# Designing a minibinder for Chlamydia CT_371

The target, the putative outer membrane protein CT_371 from Chlamydia: MRLCFILFLLLSPLISEASQHIITVKTIHEIASDILYDDANYWLIFDIDDVLFEGAEALSHSAWFERSIQGMRALGTSEQEAWDTLYPDWLSIQRQGSIKQIETAIPLLITKVQNQNKIVFAYSERKVCAQDVTLEQLAKINLSFEKANLPYTSLPSNICFTKGVLFGSEIHKGPGLQRFLDAQPSLPEKVIYIDNEKYNVLRIGEVCKQKNIPYLGIVYTASKYHPPIYLPDIARIQYLYRQKLISNEAAALLSRHRLDK

The starting design, a minibinder of 77 residues: SKKEELEELIKDFPEEYQDQARGLFEWIMKSNNKDDKRLMIGIFKDHFIANADKFPGDGEKGINLAFSYLYQVVAEQ

Here is the predicted structure of the unmutated complex.
């Protein structure tokens, strides 16, 4: 009995909580070496919007969608109702809009990690109905997550894993990944997650903590250092032409010459 | 030059419309999006045509000639 108690006390330091580290970076270069030289068999998971690419037009940019939700919430609409109400327009805009990469180094990092035989995939809040437009957008910047060969047959109909992209159909990240992890035959040794929104990084950290998975969360802020992203006057003009979405420069030309009726 | 050809086509336009045509041309020469260019030429052309009564002579004919040139400029890029 006393020996068993002493042995139990000696084992307690060996049963430690999984590590949780959250850092903020302006560029992927600040953490690329930490990722590449991490010997753990980790999953590297990327958010899509404002990490891999952003909308090239003011109207197609996430800032417009987020501010539109904030406006509806200020008038008393619930967050879920605002999101669902705006989503058909958002989806139509994504199908017409152009994208630009945030950093060209990210696809290079992804390829290097894949060449280490590690799982790399994308995790998006986007609804399942955005699968095709999202995959087309990734293809335009030569990104593919198809090497992430993970099981997905036990997922609810509102969550899917398609060509290495997890679609959560959710306003707040966490539940989609939790369901995806529950569907796996084994858990990863570590999760490295990259997202521009700190609250998403924290939410994924909580999912990993509850599953005792070591976690490196990266708050990626590169997209916040571009020229003004929220351009409501430009977005208004683009909304008039949303059947064939025009560039920011074209909308500015119309405004300058008062052709923005 | 292309700019000189444009100036000859618009020289009799009202000054406001000459300025608009110049602004459109300068933008066409800088932009990389051909579909945007064609759409914008159409929008400006419709605006000019809607105001053709402000133009000397057969205003619509002069407008059509200038904008046909702009479409050609885009097609040759």
């Amino acid at each position: 009995m006393r020996l068993c108690f002493i042995l139990f006390l000696l084992l307690s330091p060996l049963i430690s909580e999984a590590s949780q580290h959250i850092i903020t970076v302006k560029t992927i270069h600040e953490i690329a070496s930490d990722i590449l030289y991490d010997d753990a068999n980790y999953w590297l998971i990327f958010d899509i919007d404002d990490v891999l690419f952003e909308g090239a037009e003011a109207l197609s940019h996430s800032a417009w969608f987020e501010r539109s939700i904030q406006g509806m919430r200020a008038l008393g609409t619930s967050e879920q109702e605002a999101w669902d109400t705006l989503y058909p327009d958002w989806l139509s805009i994504q199908r017409q809009g152009s994208i630009k990469q945030i950093e060209t180094a990210i696809p290079l990092l992804i390829t290097k990690v894949q060449n280490q035989n590690k799982i790399v995939f994308a995790y998006s809040e986007r609804k399942v109905c955005a699968q095709d437009v999202t995959l087309e957008q990734l293809a335009k910047i030569n990104l593919s997550f198809e090497k992430a060969n993970l099981p997905y047959t036990s997922l609810p109909s509102n969550i899917c894993f398609t060509k290495g992209v997890l679609f959560g159909s959710e306003i707040h990240k966490g539940p989609g990944l939790q369901r995806f992890l529950d569907a796996q035959p084994s858990l990863p040794e570590k999760v490295i997650y990259i997202d521009n929104e700190k609250y998403n990084v924290l939410r994924i950290g909580e999912v990993c903590k509850q599953k005792n998975i070591p976690y490196l969360g990266i708050v990626y802020t590169a997209s916040k250092y571009h020229p003004p992203i929220y351009l409501p006057d430009i977005a208004r003009i683009q909304y008039l032409y949303r059947q064939k979405l025009i560039s920011n420069e074209a909308a500015a030309l119309l405004s300058r010459h008062r052709l923005d009726k | 030059s292309k700019k000189e050809e444009l100036e000859e086509l618009i020289k009799d336009f009202p000054e406001e419309y000459q300025d608009q045509a110049r602004g459109l041309f300068e933008w066409i020469m800088k932009s990389n999006n051909k579909d945007d260019k064609r759409l914008m030429i159409g929008i400006f052309k419709d605006h000019f045509i809607a105001n053709a009564d402000k133009f000397p002579g057969d205003g619509e004919k002069g407008i059509n000639l200038a904008f046909s040139y702009l479409y050609q400029v885009v097609a040759e890029q």

The site lies near the target's C-terminus. Target residues Y241, E249, A250, L253, L254 and H257 sit in helices, while K244, I246, S247, R258 and L259 sit in loops. Throughout, residues numbered in the 200s belong to the target and all others to the binder. Every structure and binding outcome described here comes from computation, and none has been measured.

The starting binder meets this site with helices 2 and 3. From helix 2, Q20 lies against H257, and W27 covers E249, A250 and L253. On helix 3, D36 hydrogen-bonds to the backbone and side chain of S247, and L39 touches I246. Further along, M40, I43, F44 and H47 spread across a largely hydrophobic surface formed by Y241, A250, L253, L254, H257 and L259.

## Q20R/L39Q/K61E

The mutant Q20R/L39Q/K61E is predicted to bind more strongly than the starting design. R20 keeps the contact with target H257 and adds a hydrogen bond to its backbone. Q39 still touches I246, but its amide also meets K244 and hydrogen-bonds to the backbone there, which a leucine side chain cannot do. Position 61, on helix 4, has no lasting contact with the target before or after.

The new hydrogen bonds are a plausible source of the gain, though no single replacement can be credited. All three are carried forward.

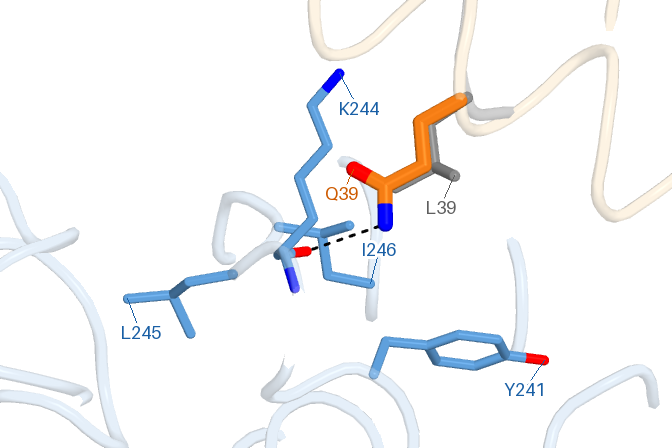
L39Q beside target Y241, K244, L245 and I246, with the old side chain in gray, the new one in orange and the target's residues in blue. Only one of the repeated predictions is pictured each time, with dashes for its possible hydrogen bonds; the text goes by what most predictions agree on, which may be fewer bonds.

## W27F

Replacing tryptophan with phenylalanine on helix 2, W27F, is predicted to boost binding. In the best design so far, W27 rests on A250 and L253, whereas F27 reaches E249 as well. Elsewhere, D36 recovers its hydrogen bond to the S247 backbone, and M40 picks up I246. The smaller ring may fit the target helix more neatly and let helix 3 settle against the loop. F27 is kept.

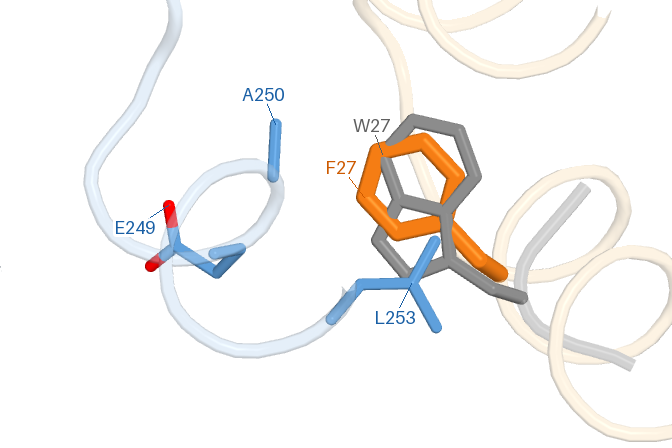
W27F with target residues E249, A250 and L253.

## F27S

With F27S, predicted binding is far weaker. The ring that covered E249, A250 and L253 is gone, and the binder can no longer be placed reliably on the target. Serine is probably too small and polar to cover the alanine and leucine, which suggests that this position anchors the interface. F27 stays.

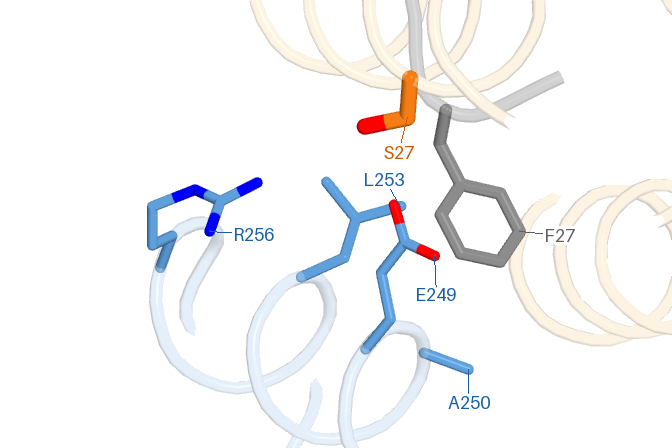
F27S with target residues E249, A250, L253 and R256.

## F44M

On helix 3, F44M is predicted to diminish binding. Phenylalanine touches L253, L254, H257 and L259, while methionine retains only L253 and L259. M40 also loses I246, although R20 gains L259. A slender, flexible chain seems to fill this space less well than a flat ring, so the design retains F44.

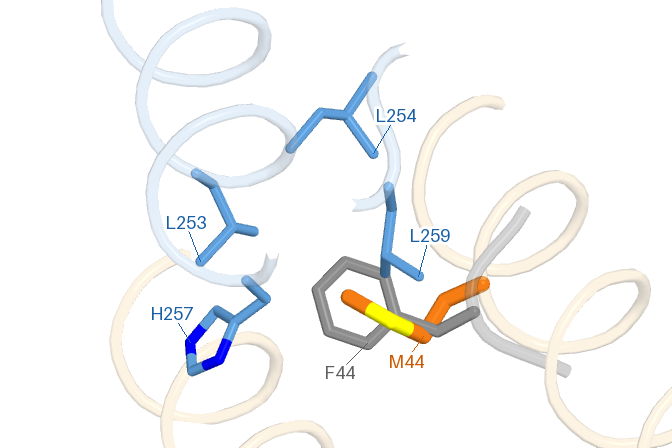
F44M among target residues L253, L254, H257 and L259.

## R20L/D36H/I43N

The combination R20L/D36H/I43N makes predicted binding much weaker, and no dependable arrangement of the complex emerges. Leucine cannot make arginine's hydrogen bond to the H257 backbone, histidine replaces the carboxylate that held S247, and asparagine puts a polar group where isoleucine met Y241 and L254. Any of these could be costly, but their effects cannot be separated. None is adopted.

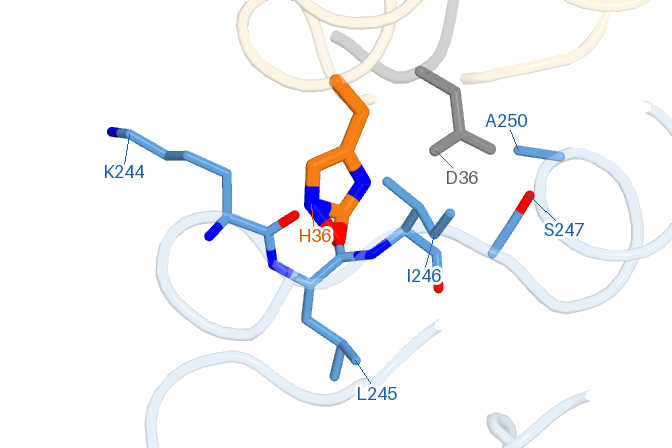
D36H with target residues K244, L245, I246, S247 and A250.

## F27W/D35E/Q39G

Predicted binding falls sharply for F27W/D35E/Q39G, and the binder's placement becomes uncertain. Position 27 returns to the less favored tryptophan. D35 on helix 3, which forms a salt bridge with target K244 in the best design so far, keeps its charge but grows longer. Glycine removes the Q39 side chain that engaged K244 and I246, and may also loosen the helix. The loss could be shared among all three, and the mutant is set aside.

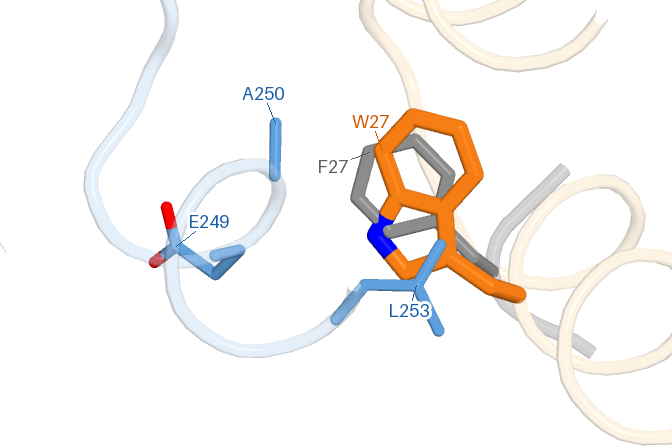
F27W facing target E249, A250 and L253.

## D35P

D35P is predicted to diminish binding greatly. Aspartate lay against K244 and paired with its positive charge; with proline, there is no trustworthy model of the complex. Proline has neither a charge nor a backbone NH, so the cause could be the missing salt bridge, a disturbance of helix 3, or both. D35 remains.

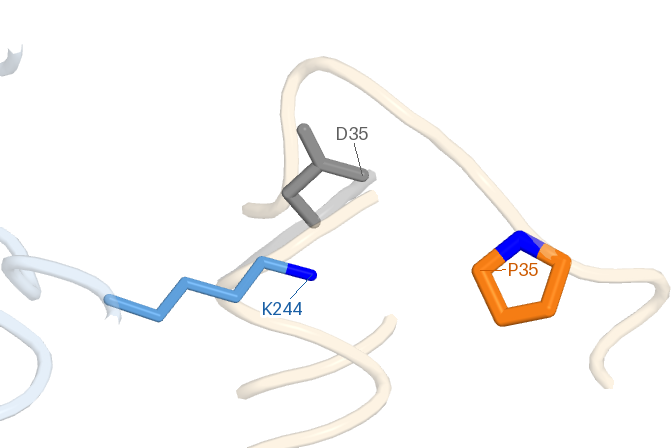
D35P near target K244, with the mutant laid onto the earlier design's pose.

## F44W

For F44W, predicted binding is weaker than for the best design so far. Tryptophan touches L253, L254, H257 and L259 just as phenylalanine does, so the contacts do not explain the result. The larger ring may be harder to accommodate. Phenylalanine, favored over both methionine and tryptophan, stays in place.

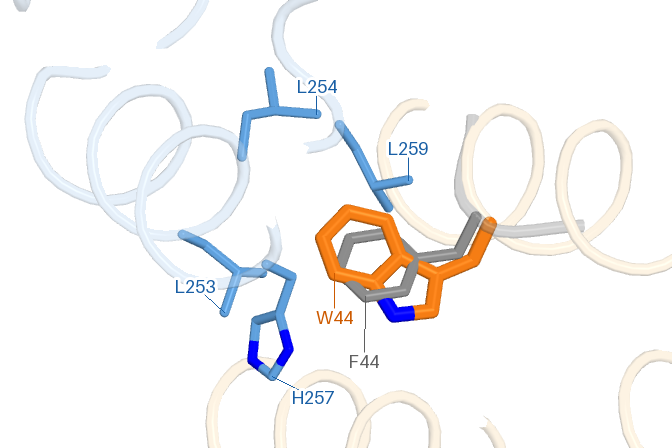
F44W among target residues L253, L254, H257 and L259.

## F27I/D35N/H47N

The mutant F27I/D35N/H47N has far weaker predicted binding. I27 holds L253 but lets go of E249 and A250. Neutral N35 loses the salt bridge to K244 and has no stable partner, while N47 only grazes L259, on which histidine rested. The R20 hydrogen bond to H257 and the Q39 contact with I246 also disappear. The interface thins in several places at once, so no one replacement can take the blame, and all are discarded.

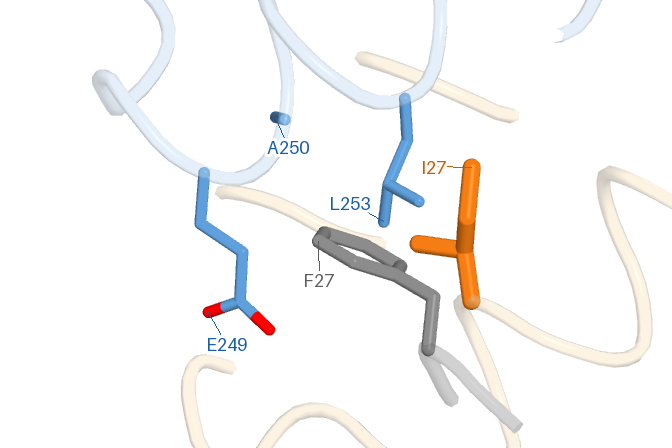
F27I with target residues E249, A250 and L253.

## D36E

Lengthening an acidic side chain on helix 3, D36E, is predicted to boost binding. Glutamate preserves the hydrogen bonds to the backbone and side chain of S247, and it now also nestles against S247 and A250. Its extra methylene group appears to add packing while keeping the carboxylate on the serine.

The gain comes even though Q39 and M40 lose I246 and I43 loses L254, a reminder that contacts are not all worth the same. E36 becomes part of the best design so far.

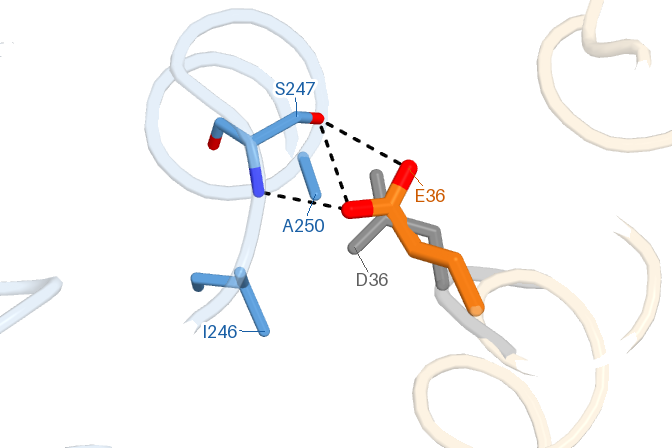
D36E beside target I246, S247 and A250.

## E36K

Reversing the charge with E36K leaves predicted binding far weaker, with no well-defined position for the binder. Glutamate accepts hydrogen bonds from S247, whereas the ammonium group of lysine can only donate them. This part of the target probably calls for an acceptor, which both aspartate and glutamate supply. E36 is retained.

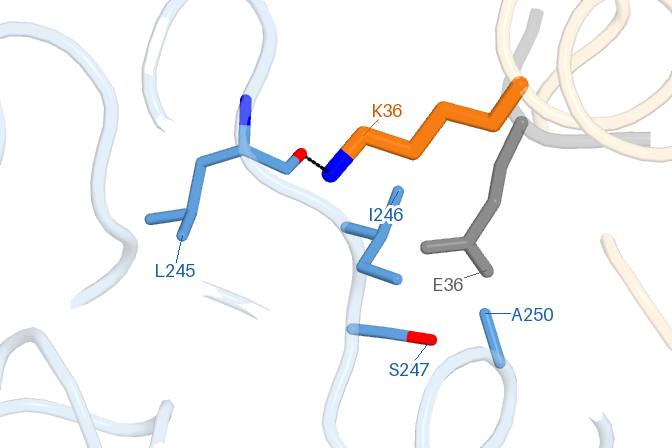
E36K with target residues L245, I246, S247 and A250.

## E36L

E36L is predicted to diminish binding. The hydrogen bonds to S247 vanish, and the binder adopts a different pose in which L36 lies against L253 and H257. Leucine finds hydrophobic partners, which may be why it costs less than lysine, but the shift suggests that the carboxylate helps set the binder's position. The design keeps glutamate.

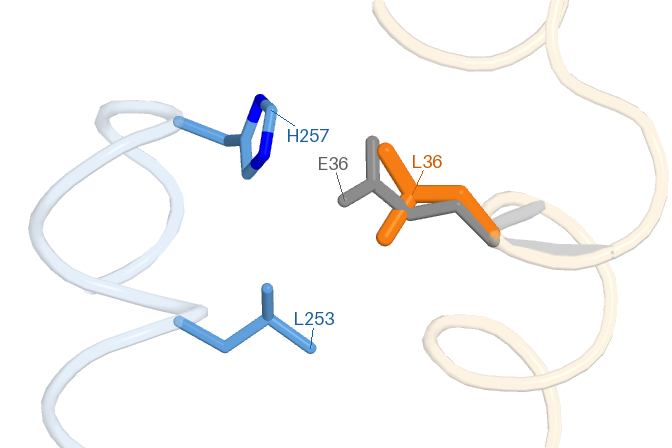
E36L near target L253 and H257, with the old binder laid onto the new pose.

## F27I

Made alone, F27I gives much weaker predicted binding. Isoleucine touches only E249, giving up A250 and L253, and R20 again loses its hydrogen bond to the H257 backbone. Hydrophobicity is apparently not enough here: a shorter side chain branched near the backbone seems unable to cover the surface as a ring does. This replacement may also have contributed to the result for F27I/D35N/H47N. F27 stays.

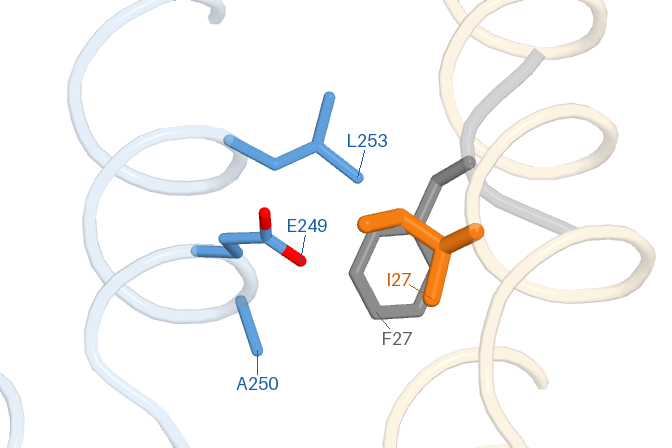
F27I opposite target E249, A250 and L253.

## D19N/M40F/I43V

Together, D19N/M40F/I43V are predicted to diminish binding severely. Position 19 on helix 2 only brushes H257 with either side chain. F40 keeps A250 and L254 but trades L253 for Y241 and I246, while the shorter V43 scarcely reaches Y241 or L254. Nearby, Q39 loses its hold on K244, including the hydrogen bond, and E36 no longer sits snugly against S247.

A bulky ring at 40 might push helix 3 off the target loop, but the replacement at 43 could matter too. The mutant is not carried forward.

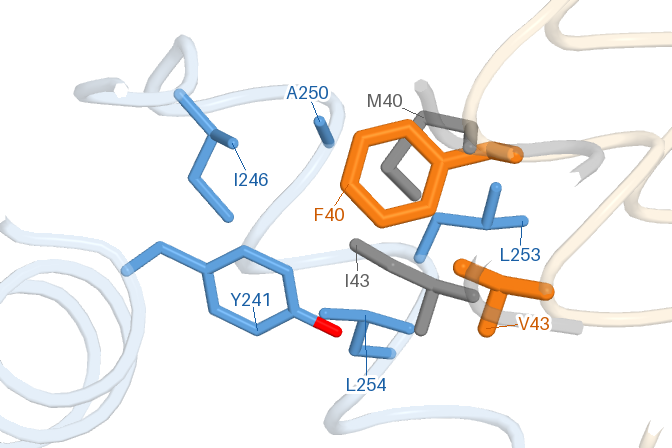
M40F and I43V with target residues Y241, I246, A250, L253 and L254.

## A50E

Predicted binding is essentially unchanged by A50E. Neither alanine nor glutamate makes a persistent target contact from this part of helix 3, which probably explains why the added charge is tolerated. The best design so far keeps A50.

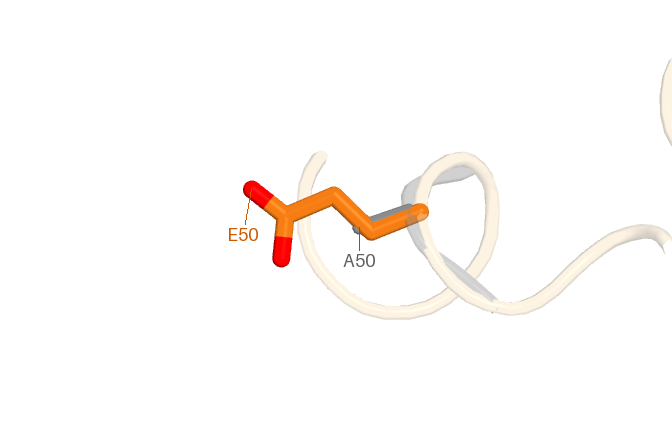
A50E, with no target residue close enough to be drawn.

## M40I

M40I leaves predicted binding about the same. Methionine spans A250, L253 and L254, whereas isoleucine touches only A250. Meanwhile, binder residue I43 regains L254, so a neighbor may be making up for the shorter reach. With no clear gain, M40 is retained.

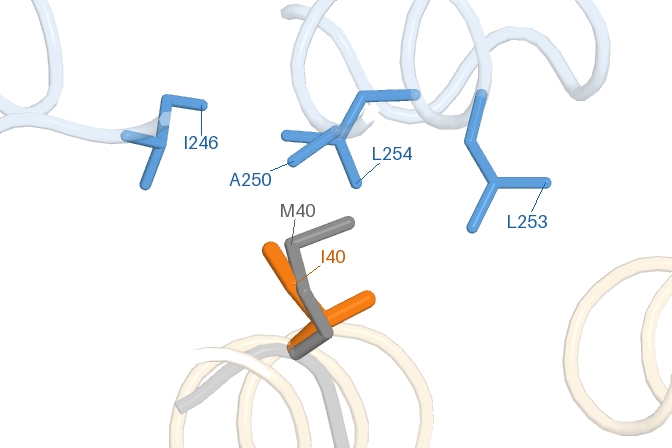
M40I with target residues I246, A250, L253 and L254.

## Q39I

With Q39I, predicted binding is weaker. Isoleucine still lies against K244 but cannot hydrogen-bond to its backbone, and a renewed contact between I43 and L254 does not make up the difference. This single replacement supports the inference from Q20R/L39Q/K61E that the target loop suits a polar amide better than a hydrocarbon side chain. Q39 remains.

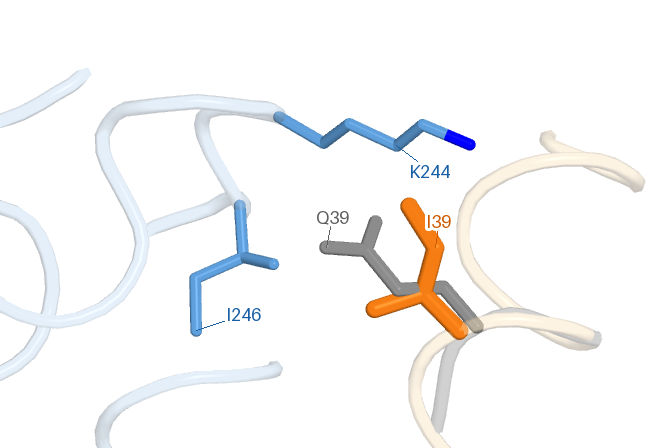
Q39I beside target K244 and I246.

## D19P

D19P makes little difference to predicted binding. Proline, like aspartate, only skims H257. In contrast to D35P, this replacement removes no salt bridge to the target, and helix 2 appears to tolerate proline at this point. The design keeps D19.

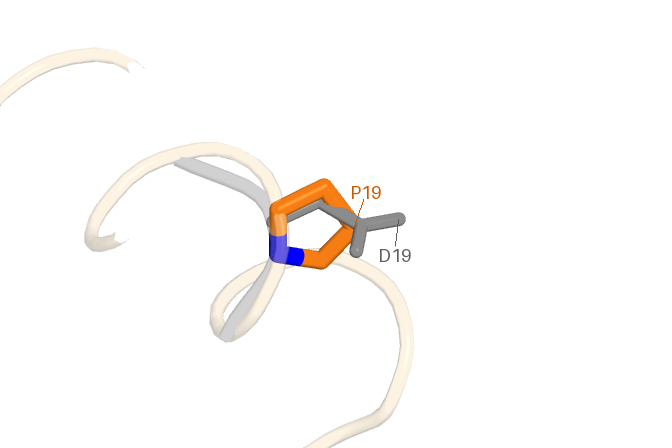
D19P, with no target residue near enough to be shown.

## The final design: Q20R/W27F/D36E/L39Q/K61E

The best design overall is the one reached with D36E: SKKEELEELIKDFPEEYQDRARGLFEFIMKSNNKDEKRQMIGIFKDHFIANADKFPGDGEEGINLAFSYLYQVVAEQ

Its predicted binding is far stronger than that of the starting design, and its interface is modelled with confidence.

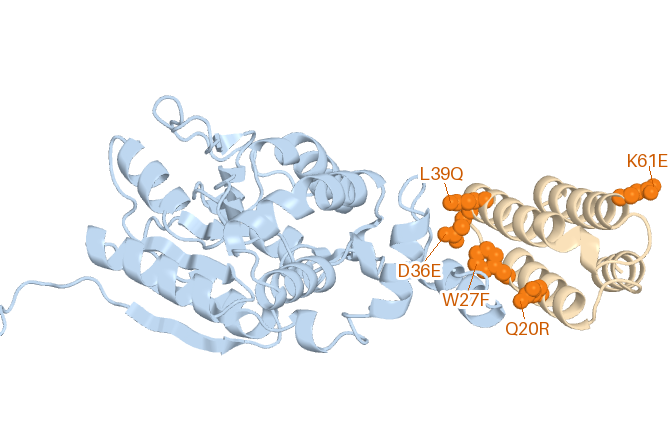
The whole final complex, with the target in pale blue, the binder in pale orange and the side chains that differ from the start as orange spheres.

## What this target wants from a binder

The predictions favor a hydrophobic center built on phenylalanines at binder positions 27 and 44. F27 covers target E249, A250 and L253, while F44 covers L253, L254, H257 and L259. Shape appears to matter, since tryptophan and the non-aromatic alternatives tried fare worse at both positions. Methionine or isoleucine serves at 40. I43 against Y241 and H47 against L259 complete the surface, though neither is tested alone.

Around this center, the predictions favor long polar side chains that reach the target's backbone: glutamate at 36 for S247, glutamine at 39 for K244 and, on less direct evidence, arginine at 20 for H257. Positions 19 and 50 contribute little contact and tolerate the single replacements tried.

The single replacements most damaging to predicted binding are serine or isoleucine at 27, proline at 35 and lysine at 36. Exchanging the hydrogen-bonding side chains at 36 or 39 for aliphatic ones costs less, but is also best avoided.